# Nanobody design review: Clp ATPase C-terminal domain-containing protein

The target is a Clp ATPase C-terminal domain-containing protein, with this sequence: MDKVARAFRPEFLNRIDETIIFNPLGREELKEIANLMLNELEERLKQKDIVLDVSDDAVNVLCSEGYDPANGARPLKRAIERLIAEPLGEMILEGEIKQGDRVSVDADDKNLITFRNNGFVRKKCS

Starting nanobody (residues are numbered sequentially along each chain, not by an antibody scheme): QVQLQESGGGLVQAGGSLRLSCAASGNSISDDIMGWYRQAPGKEREFVAAILDNGETLYADSVKGRFTISRDNAKNTVYLQMNSLKPEDTAVYYCASILDNYWGQGTQVTVSS

Predicted structure:
Amino acid sequence: MDKVARAFRPEFLNRIDETIIFNPLGREELKEIANLMLNELEERLKQKDIVLDVSDDAVNVLCSEGYDPANGARPLKRAIERLIAEPLGEMILEGEIKQGDRVSVDADDKNLITFRNNGFVRKKCS
Amino acid sequence: QVQLQESGGGLVQAGGSLRLSCAASGNSISDDIMGWYRQAPGKEREFVAAILDNGETLYADSVKGRFTISRDNAKNTVYLQMNSLKPEDTAVYYCASILDNYWGQGTQVTVSS
Repeated sequence: MDKVARAFRPEFLNRIDETIIFNPLGREELKEIANLMLNELEERLKQKDIVLDVSDDAVNVLCSEGYDPANGARPLKRAIERLIAEPLGEMILEGEIKQGDRVSVDADDKNLITFRNNGFVRKKCS
Repeated sequence: QVQLQESGGGLVQAGGSLRLSCAASGNSISDDIMGWYRQAPGKEREFVAAILDNGETLYADSVKGRFTISRDNAKNTVYLQMNSLKPEDTAVYYCASILDNYWGQGTQVTVSS
């Protein structure tokens, strides 16, 4: 009996002859990819006149949810969709977020994603 | 599942250019994040470039301004244009599906001084 077969999932073993499987992303590359994915979302919201600010703490939570070297960055993409894009979409449809609003996405002390609608950005430019 | 095949490697003089291709088969790569990695002898594999499905790109600092990643979704192919090549760019270059962790077999690039 091949001990390697018991230590690894069959998909990995089935691909050894045809592809070389490497861990595709370190933590820093994953974070950079996350920021690019979030930038795409930010640009879509800007077209609706909504400003989205995602904190570094929130990005770190997303990367922790999406870090899976065996599965690449798809868990990260799904985490952004589930934890950021879908809730924002519902808030817009329900009227909680309106044209002109600035929304902050952060992480609380339990590493849960939080949203804050700061309203219109009228009082000053920093 | 996608299968990736790199081509375009070879021997080139320092300061020269090469264009690598990565043909994908099995599945469309149009919704994928595609990337290039490289591994020099005795070193760990390192990130070179990535291109998202919307066309945005990311580059390692060591190749910024010299390398350009691009994609042609109609041909299901990713490219890496490498200009101003240096001996330290010598490596096996791998094409990868970053979202689904699929890799090609690699193509050798050798830059002579």

All structures and binding effects described here come from computer prediction, not from laboratory measurement.

## 1. p.Leu52His + p.Asp100Trp

This variant is predicted to bind worse than the starting design, which remains the running best. In the starting binder, Leu52 of CDR2 rests against target Leu36, and Asp100 of CDR3 forms a salt bridge with target Arg74. The substitutions make the first position more polar and remove the charge from the second. The model cannot place the variant reliably, so the new contacts are unknown and neither change can be singled out.

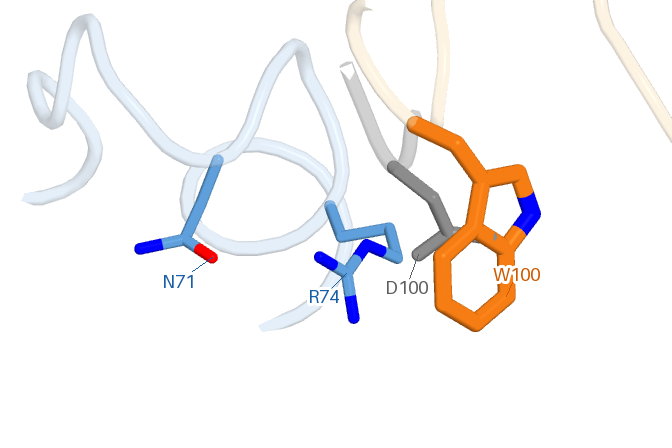
The p.Asp100Trp substitution near target Asn71 and Arg74, with the old side chain gray, the new one orange and target residues blue. Here and below, any dashes link polar atoms that lie close in one sampled model; the text follows the consensus of the predictions, so the two can differ.

## 2. p.Leu52His + p.Asn54Ala

The predicted effect is positive, and this variant becomes the running best. Binder His52 keeps the contact with target Leu36 and also reaches Glu40 on the same helix. Ala54, also in CDR2, gives up the asparagine's hydrogen bond to Glu40 and only grazes it, while binder Asp53 no longer sits close to that like charge. A flat, polar histidine ring plausibly suits a spot where a hydrophobic residue meets an acidic one, although the gain belongs to the pair.

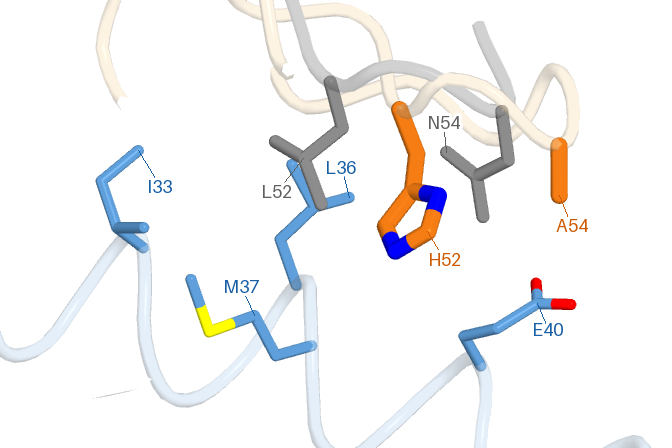
The p.Leu52His + p.Asn54Ala substitutions beside target Ile33, Leu36, Met37 and Glu40.

## 3. p.Glu56Gln

With this single substitution, the nanobody is expected to be a much stronger binder. Glu56 of CDR2 lies against target Leu36 and Asn39, with its negative charge close to Glu40. Gln56 instead lies against target Glu40 and Glu43 and forms a hydrogen bond to Glu43. Glutamine is about the same size but is neutral and can donate hydrogen bonds, so it probably replaces repulsion with a favorable polar contact. It is carried into the running best.

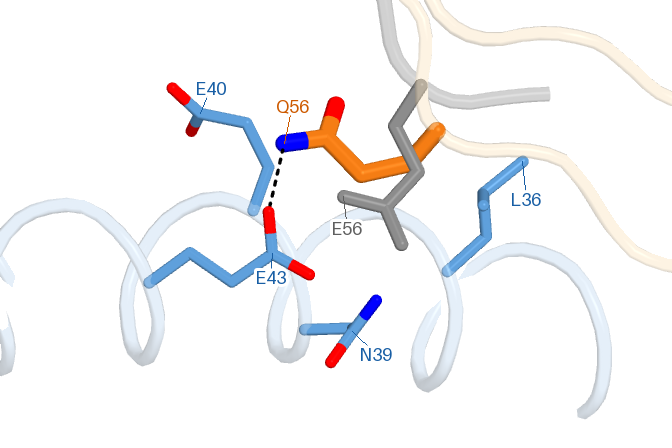
The p.Glu56Gln substitution with target Leu36, Asn39, Glu40 and Glu43.

## 4. p.Asn101Gly

The predicted effect is strongly negative, and the running best is unchanged. Asn101 of CDR3 hydrogen-bonds to the backbone of target Pro69 and sits against Gly72, both in a loop. Glycine has no side chain to make that bond and only brushes target Phe22 and Gly72. Binder Gln56 also loses its close packing with target Glu43, which suggests that the disturbance spreads beyond CDR3.

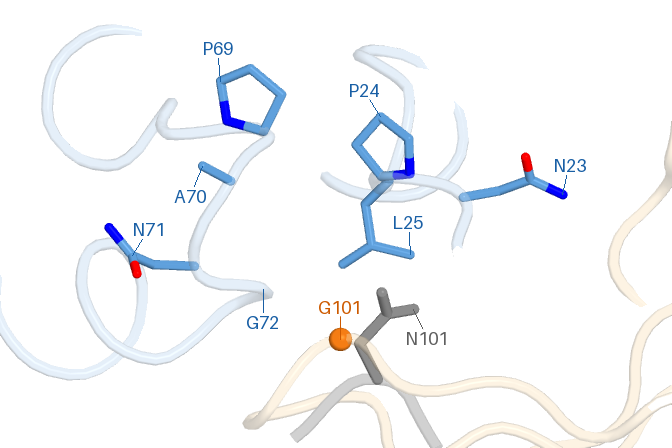
The p.Asn101Gly substitution among target Asn23 to Leu25 and Pro69 to Gly72.

## 5. p.Thr57Val + p.Asn101Asp

This pair is predicted to bind far worse than the running best and is dropped. Thr57 of CDR2 has only a glancing contact with target Leu36, whereas binder Asn101 bonds to the target backbone at Pro69. Aspartate keeps the shape of asparagine but adds a charge and cannot donate a hydrogen bond. That makes position 101 the likelier cause, but the variant has no dependable docked structure and does not separate the two changes.

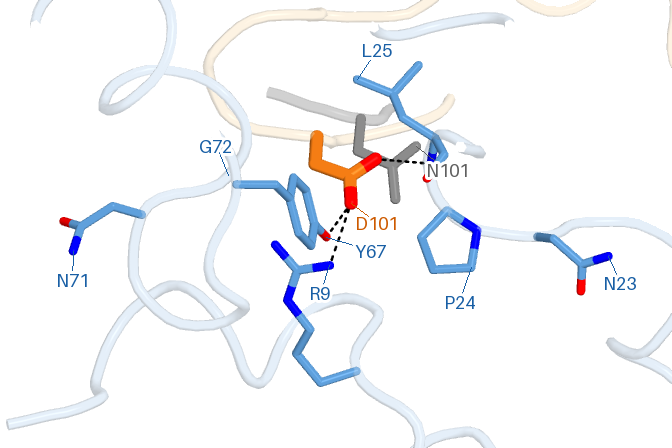
The p.Asn101Asp substitution near target Asn23, Pro24, Leu25, Tyr67, Asn71 and Gly72.

## 6. p.Asp31Gly + p.Ala54Leu

Together these substitutions are predicted to be highly damaging, so neither is kept. In CDR1, Gly31 loses the aspartate's faint contact with target Lys77. Binder Leu54 lies against target Glu40, as alanine does in the running best. The larger differences are elsewhere: framework Arg45 loses its hydrogen bond to the backbone of target Pro24 and its salt bridge with Glu29, and binder Gln56 loses its bond to target Glu43. New framework packing around target Phe22 and Pro24 apparently does not compensate. Either substitution could be responsible.

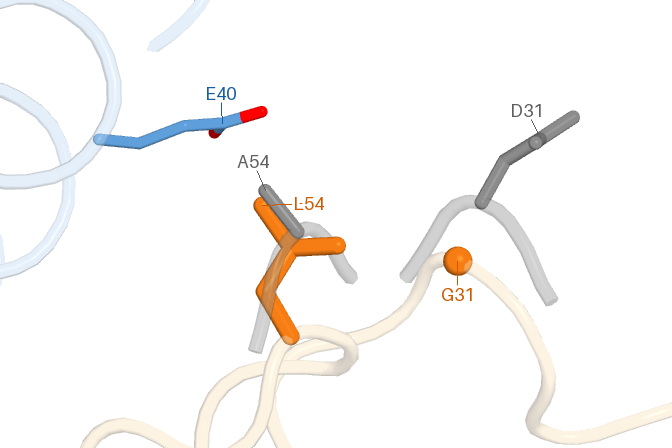
The p.Asp31Gly + p.Ala54Leu variant, with target Glu40 drawn.

## 7. p.Leu99Gly + p.Asn101Leu

A much weaker binder is expected from this pair, and the running best stands. Leu99 of CDR3 forms backbone-to-backbone hydrogen bonds with target Ala73 and Arg74 and nestles against them and Lys77. Glycine removes that side chain and may loosen the loop, while leucine at binder position 101 has no polar group to bond with target Pro69. No reliable placement emerges to show which loss matters more.

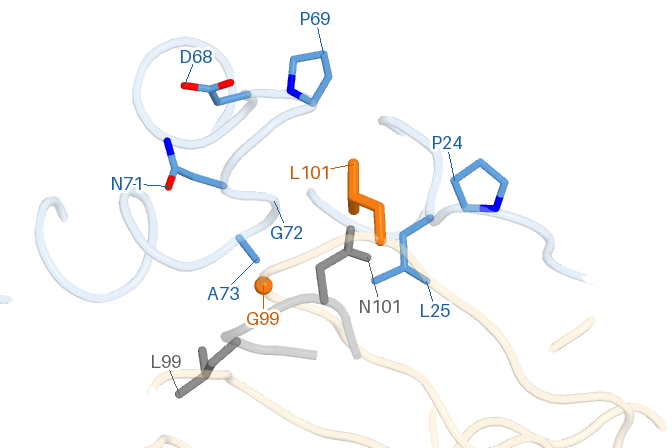
The p.Leu99Gly + p.Asn101Leu substitutions near target Pro24, Leu25, Pro69, Gly72 and Ala73.

## 8. p.His52Phe

This substitution is predicted to be tolerated, binding about as well as the running best without replacing it. Binder Phe52 retains the histidine's contacts with target Leu36 and Glu40 and adds Met37. The nanobody shifts, so that its Asp31 and Asp32 form salt bridges with target Arg74 and its Phe47 meets target Leu36. In exchange, binder Arg45 lets go of target Pro24 and Glu29, and binder Ala54 draws back from Glu40. The gains and losses seem to cancel, and either ring appears workable here.

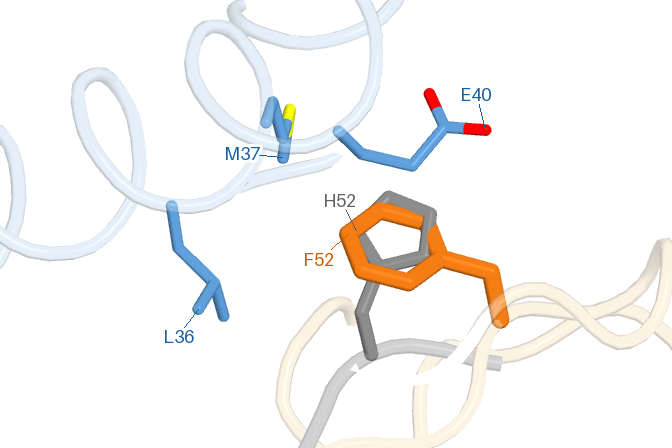
The p.His52Phe substitution beside target Leu36, Met37 and Glu40.

## 9. p.Thr57Lys

The predicted effect is neutral, and the running best keeps threonine. Binder Lys57, like Thr57, only skims target Leu36. Although the nearby helix is acidic, the lysine finds no salt bridge, probably because this position lies at the edge of the interface.

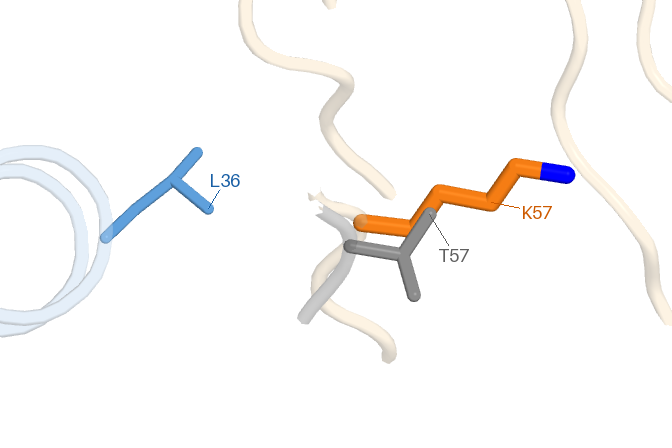
The p.Thr57Lys substitution with target Leu36.

## 10. p.His52Leu

Restoring the original leucine is predicted to be very damaging, so histidine stays. Binder Leu52 contacts target Leu36 and Met37 but not Glu40. The nanobody moves, bringing its Asp53 back near the like charge of Glu40 and breaking the bond from its Gln56 to target Glu43. Binder Phe47 gains contact with target Glu29, while binder Arg45 loses its links to Pro24 and Glu29.

The Arg45 links also disappear with the tolerated Phe52, so their loss is unlikely to be the whole explanation. What histidine and phenylalanine share, and leucine lacks, is a ring that spans target Leu36 and Glu40.

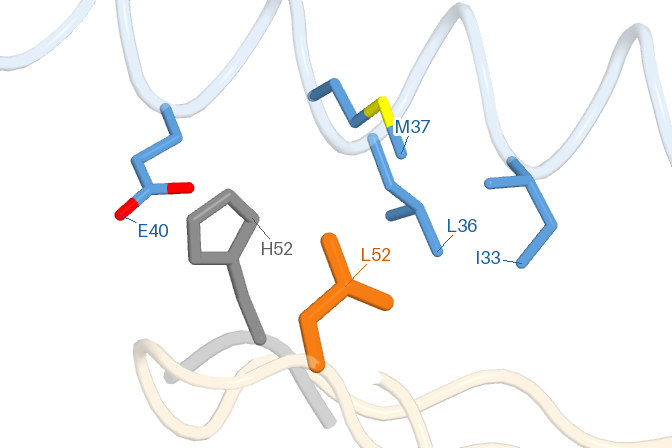
The p.His52Leu substitution beside target Ile33, Leu36, Met37 and Glu40.

## 11. p.Thr57Met

This variant is predicted to bind about as well as the running best and is not adopted. The longer, more hydrophobic Met57 still makes only marginal contact with target Leu36. A hydrogen bond appears between binder Arg45 and target Asn23, with no evident benefit.

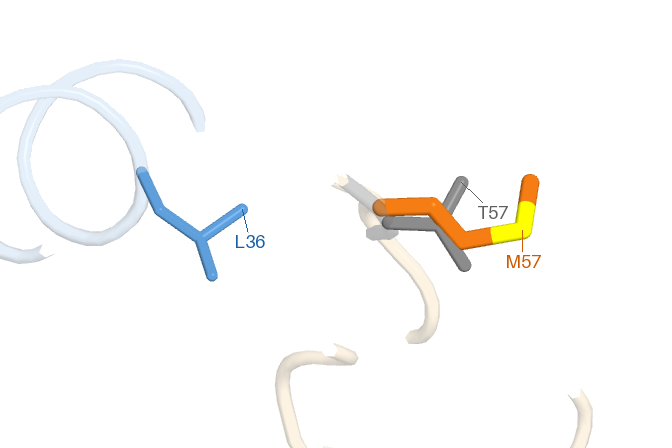
The p.Thr57Met substitution with target Leu36.

## 12. p.Asn101Gln

The nanobody is expected to become a far weaker binder, and the running best retains Asn101. Glutamine offers the same amide that asparagine uses to bond with the backbone of target Pro69, but on a side chain one carbon longer. The model finds no trustworthy arrangement of the complex. Taken with the glycine result, this suggests that the site beside target Gly72 needs an amide of the right length.

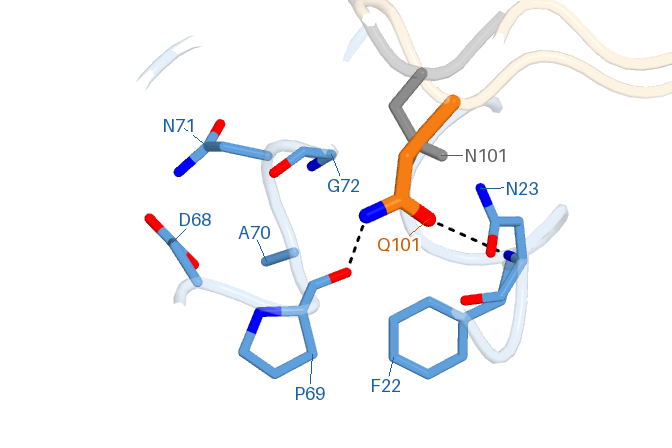
The p.Asn101Gln substitution near target Phe22, Asn23 and Asp68 to Gly72.

## 13. p.Ala50Ser + p.Leu58Glu

These CDR2 substitutions have a large negative predicted effect and are discarded. Binder Ala50 lightly touches target Ile33 and Leu36, and serine keeps only the latter contact. Binder Leu58 lies across target Glu32 and Leu36, whereas Glu58 keeps Leu36, leaves Glu32 and hydrogen-bonds to Asn39. The nanobody shifts, gaining salt bridges from its Asp31 and Asp32 to target Arg74 but losing the Arg45 links and the fit of Ala54 against target Glu40. An added negative charge beside an acidic helix is a plausible cause, though the serine may contribute.

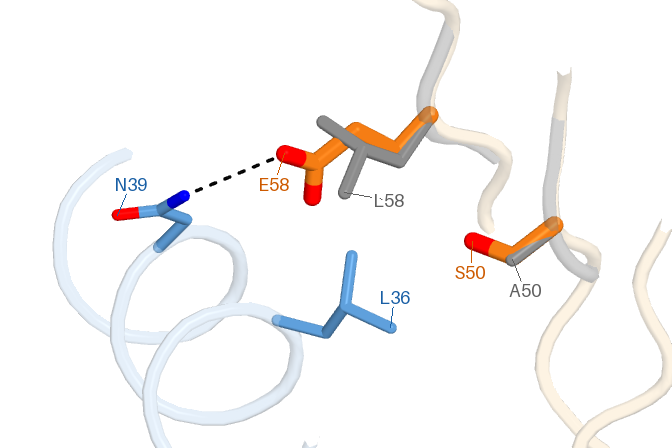
The p.Ala50Ser + p.Leu58Glu substitutions with target Leu36 and Asn39, the old binder being overlaid on the new pose.

## 14. p.Asp53Glu + p.Asp100Trp

This combination is predicted to be advantageous and becomes the running best. Binder Asp53 has no persistent target contact, but the longer Glu53 reaches a salt bridge with target Lys77. Binder Trp100 trades the aspartate's salt bridge with target Arg74 for packing against that residue, a common pairing of indole and arginine. Binder Leu99 gains a further backbone hydrogen bond to Arg74, while Asn101 loses its packing against target Gly72.

Neither substitution can take the credit alone. Trp100 is also part of variant 1, so its predicted value may depend on the accompanying changes in CDR2.

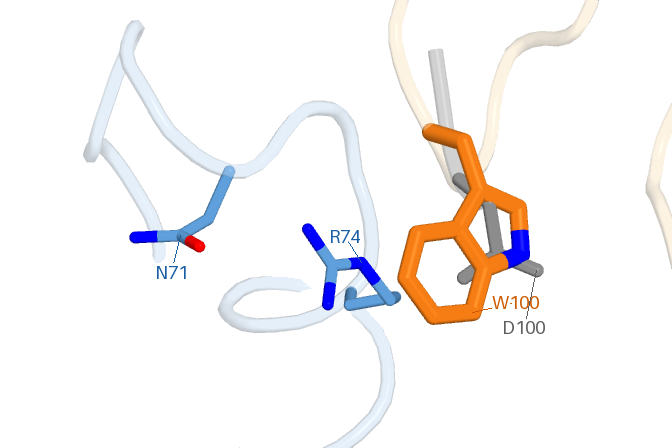
The p.Asp100Trp substitution near target Asn71 and Arg74.

## 15. p.Leu58Pro + p.Leu99Tyr

The new pair is predicted to bind much worse, leaving the running best in place. Both binder leucines are engaged, Leu58 with target Glu32 and Leu36, and Leu99 with target Ala73 and Arg74. Proline could distort the strand at the end of CDR2, and tyrosine could be too bulky for the close backbone pairing in CDR3. Both ideas remain conjecture, because the variant cannot be positioned with confidence.

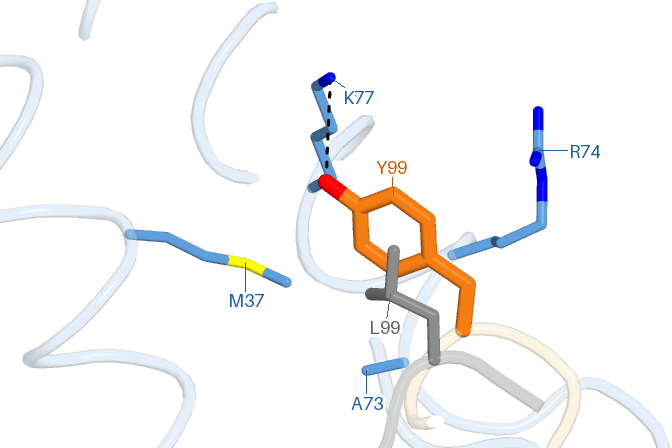
The p.Leu99Tyr substitution near target Met37, Ala73, Arg74 and Lys77.

## 16. p.Thr57Phe + p.Leu99Asp

Here the predicted effect is negative, and neither substitution is carried forward. Binder Phe57, like threonine, scarcely reaches target Leu36. Binder Asp99 keeps the backbone hydrogen bonds to target Ala73 and Arg74 and gains a salt bridge with Lys77, but loses the leucine's packing against Ala73 and Arg74. Binder Ile33 also meets target Lys77, and binder Arg45 bonds to the backbone of target Asn23. The new salt bridge may be a poor exchange for hydrophobic contact, although a cost from Phe57 cannot be excluded.

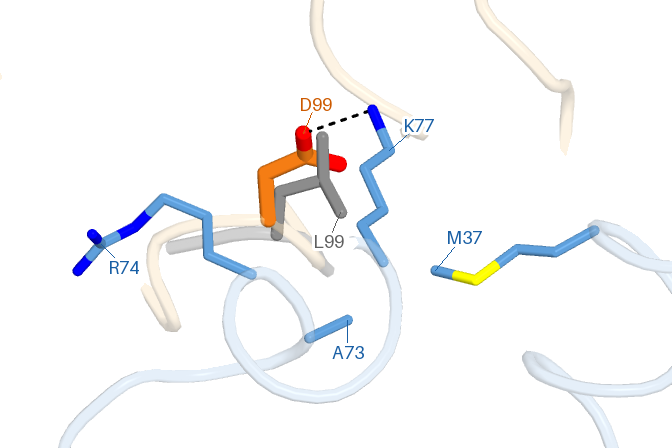
The p.Leu99Asp substitution near target Met37, Ala73, Arg74 and Lys77.

## 17. p.Thr57Val

On its own, this substitution is predicted to leave binding essentially unchanged, and the running best keeps Thr57. Valine swaps the hydroxyl for a methyl group and makes the same slight contact with target Leu36. This points further toward Asp101 as the problem in variant 5, though the background differs.

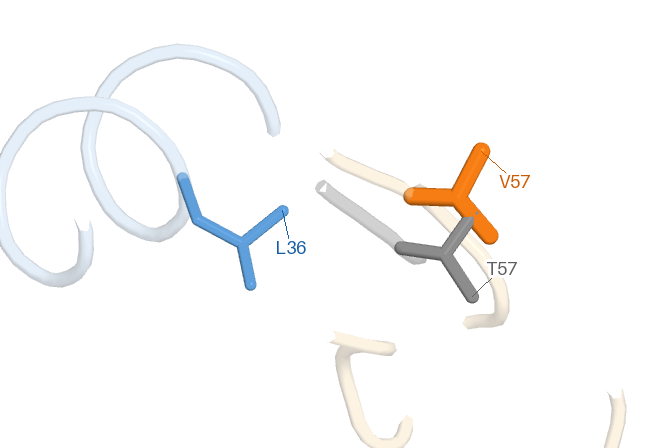
The p.Thr57Val substitution with target Leu36.

## Final design and what the target favors

The best design overall is variant 14, which carries p.Leu52His + p.Asp53Glu + p.Asn54Ala + p.Glu56Gln + p.Asp100Trp relative to the start. It is predicted to bind far better than the starting nanobody, with moderate confidence in the modelled interface.

Final sequence: QVQLQESGGGLVQAGGSLRLSCAASGNSISDDIMGWYRQAPGKEREFVAAIHEAGQTLYADSVKGRFTISRDNAKNTVYLQMNSLKPEDTAVYYCASILWNYWGQGTQVTVSS

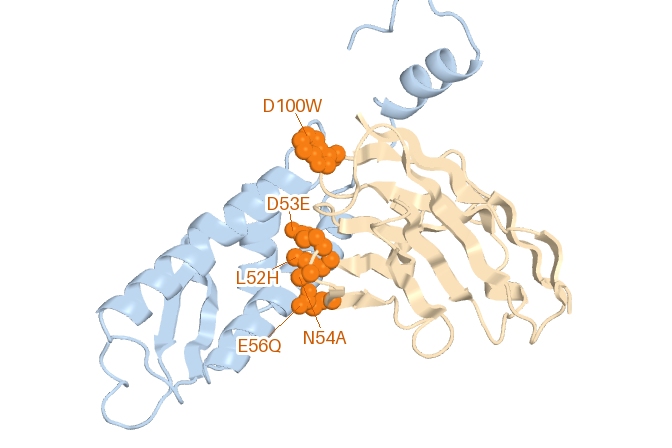
The whole final complex, with the target pale blue, the binder pale orange and the side chains that differ from the start shown as orange spheres.

Along the target helix bearing Glu32, Leu36, Glu40 and Glu43, the predictions favor uncharged binder side chains. Position 52 does best with histidine or phenylalanine, and position 56 with glutamine, which gives the clearest single gain. Leucine at 58 and a small alanine at 54 belong to the best design, though neither is tested alone. Position 57 accepts lysine, methionine or valine without benefit.

At target Ala73, Arg74 and Lys77, the predictions favor backbone pairing through binder Ile98 and Leu99, with Trp100 against Arg74 and Glu53 reaching Lys77. Asn101 is worth keeping, since every variant that replaces it is predicted to bind far worse, even though it is not among the main contacts of the final model. The binder framework completes the interface, with Tyr37, Arg45, Phe47 and Trp103 meeting target Asn23 to Leu25, Glu29 and Glu32.

The predictions argue against negative charge facing target Glu40, against leucine at binder position 52, and against shortening or lengthening Asn101. Replacing binder Leu58 or Leu99 also looks risky, although that evidence comes only from paired substitutions.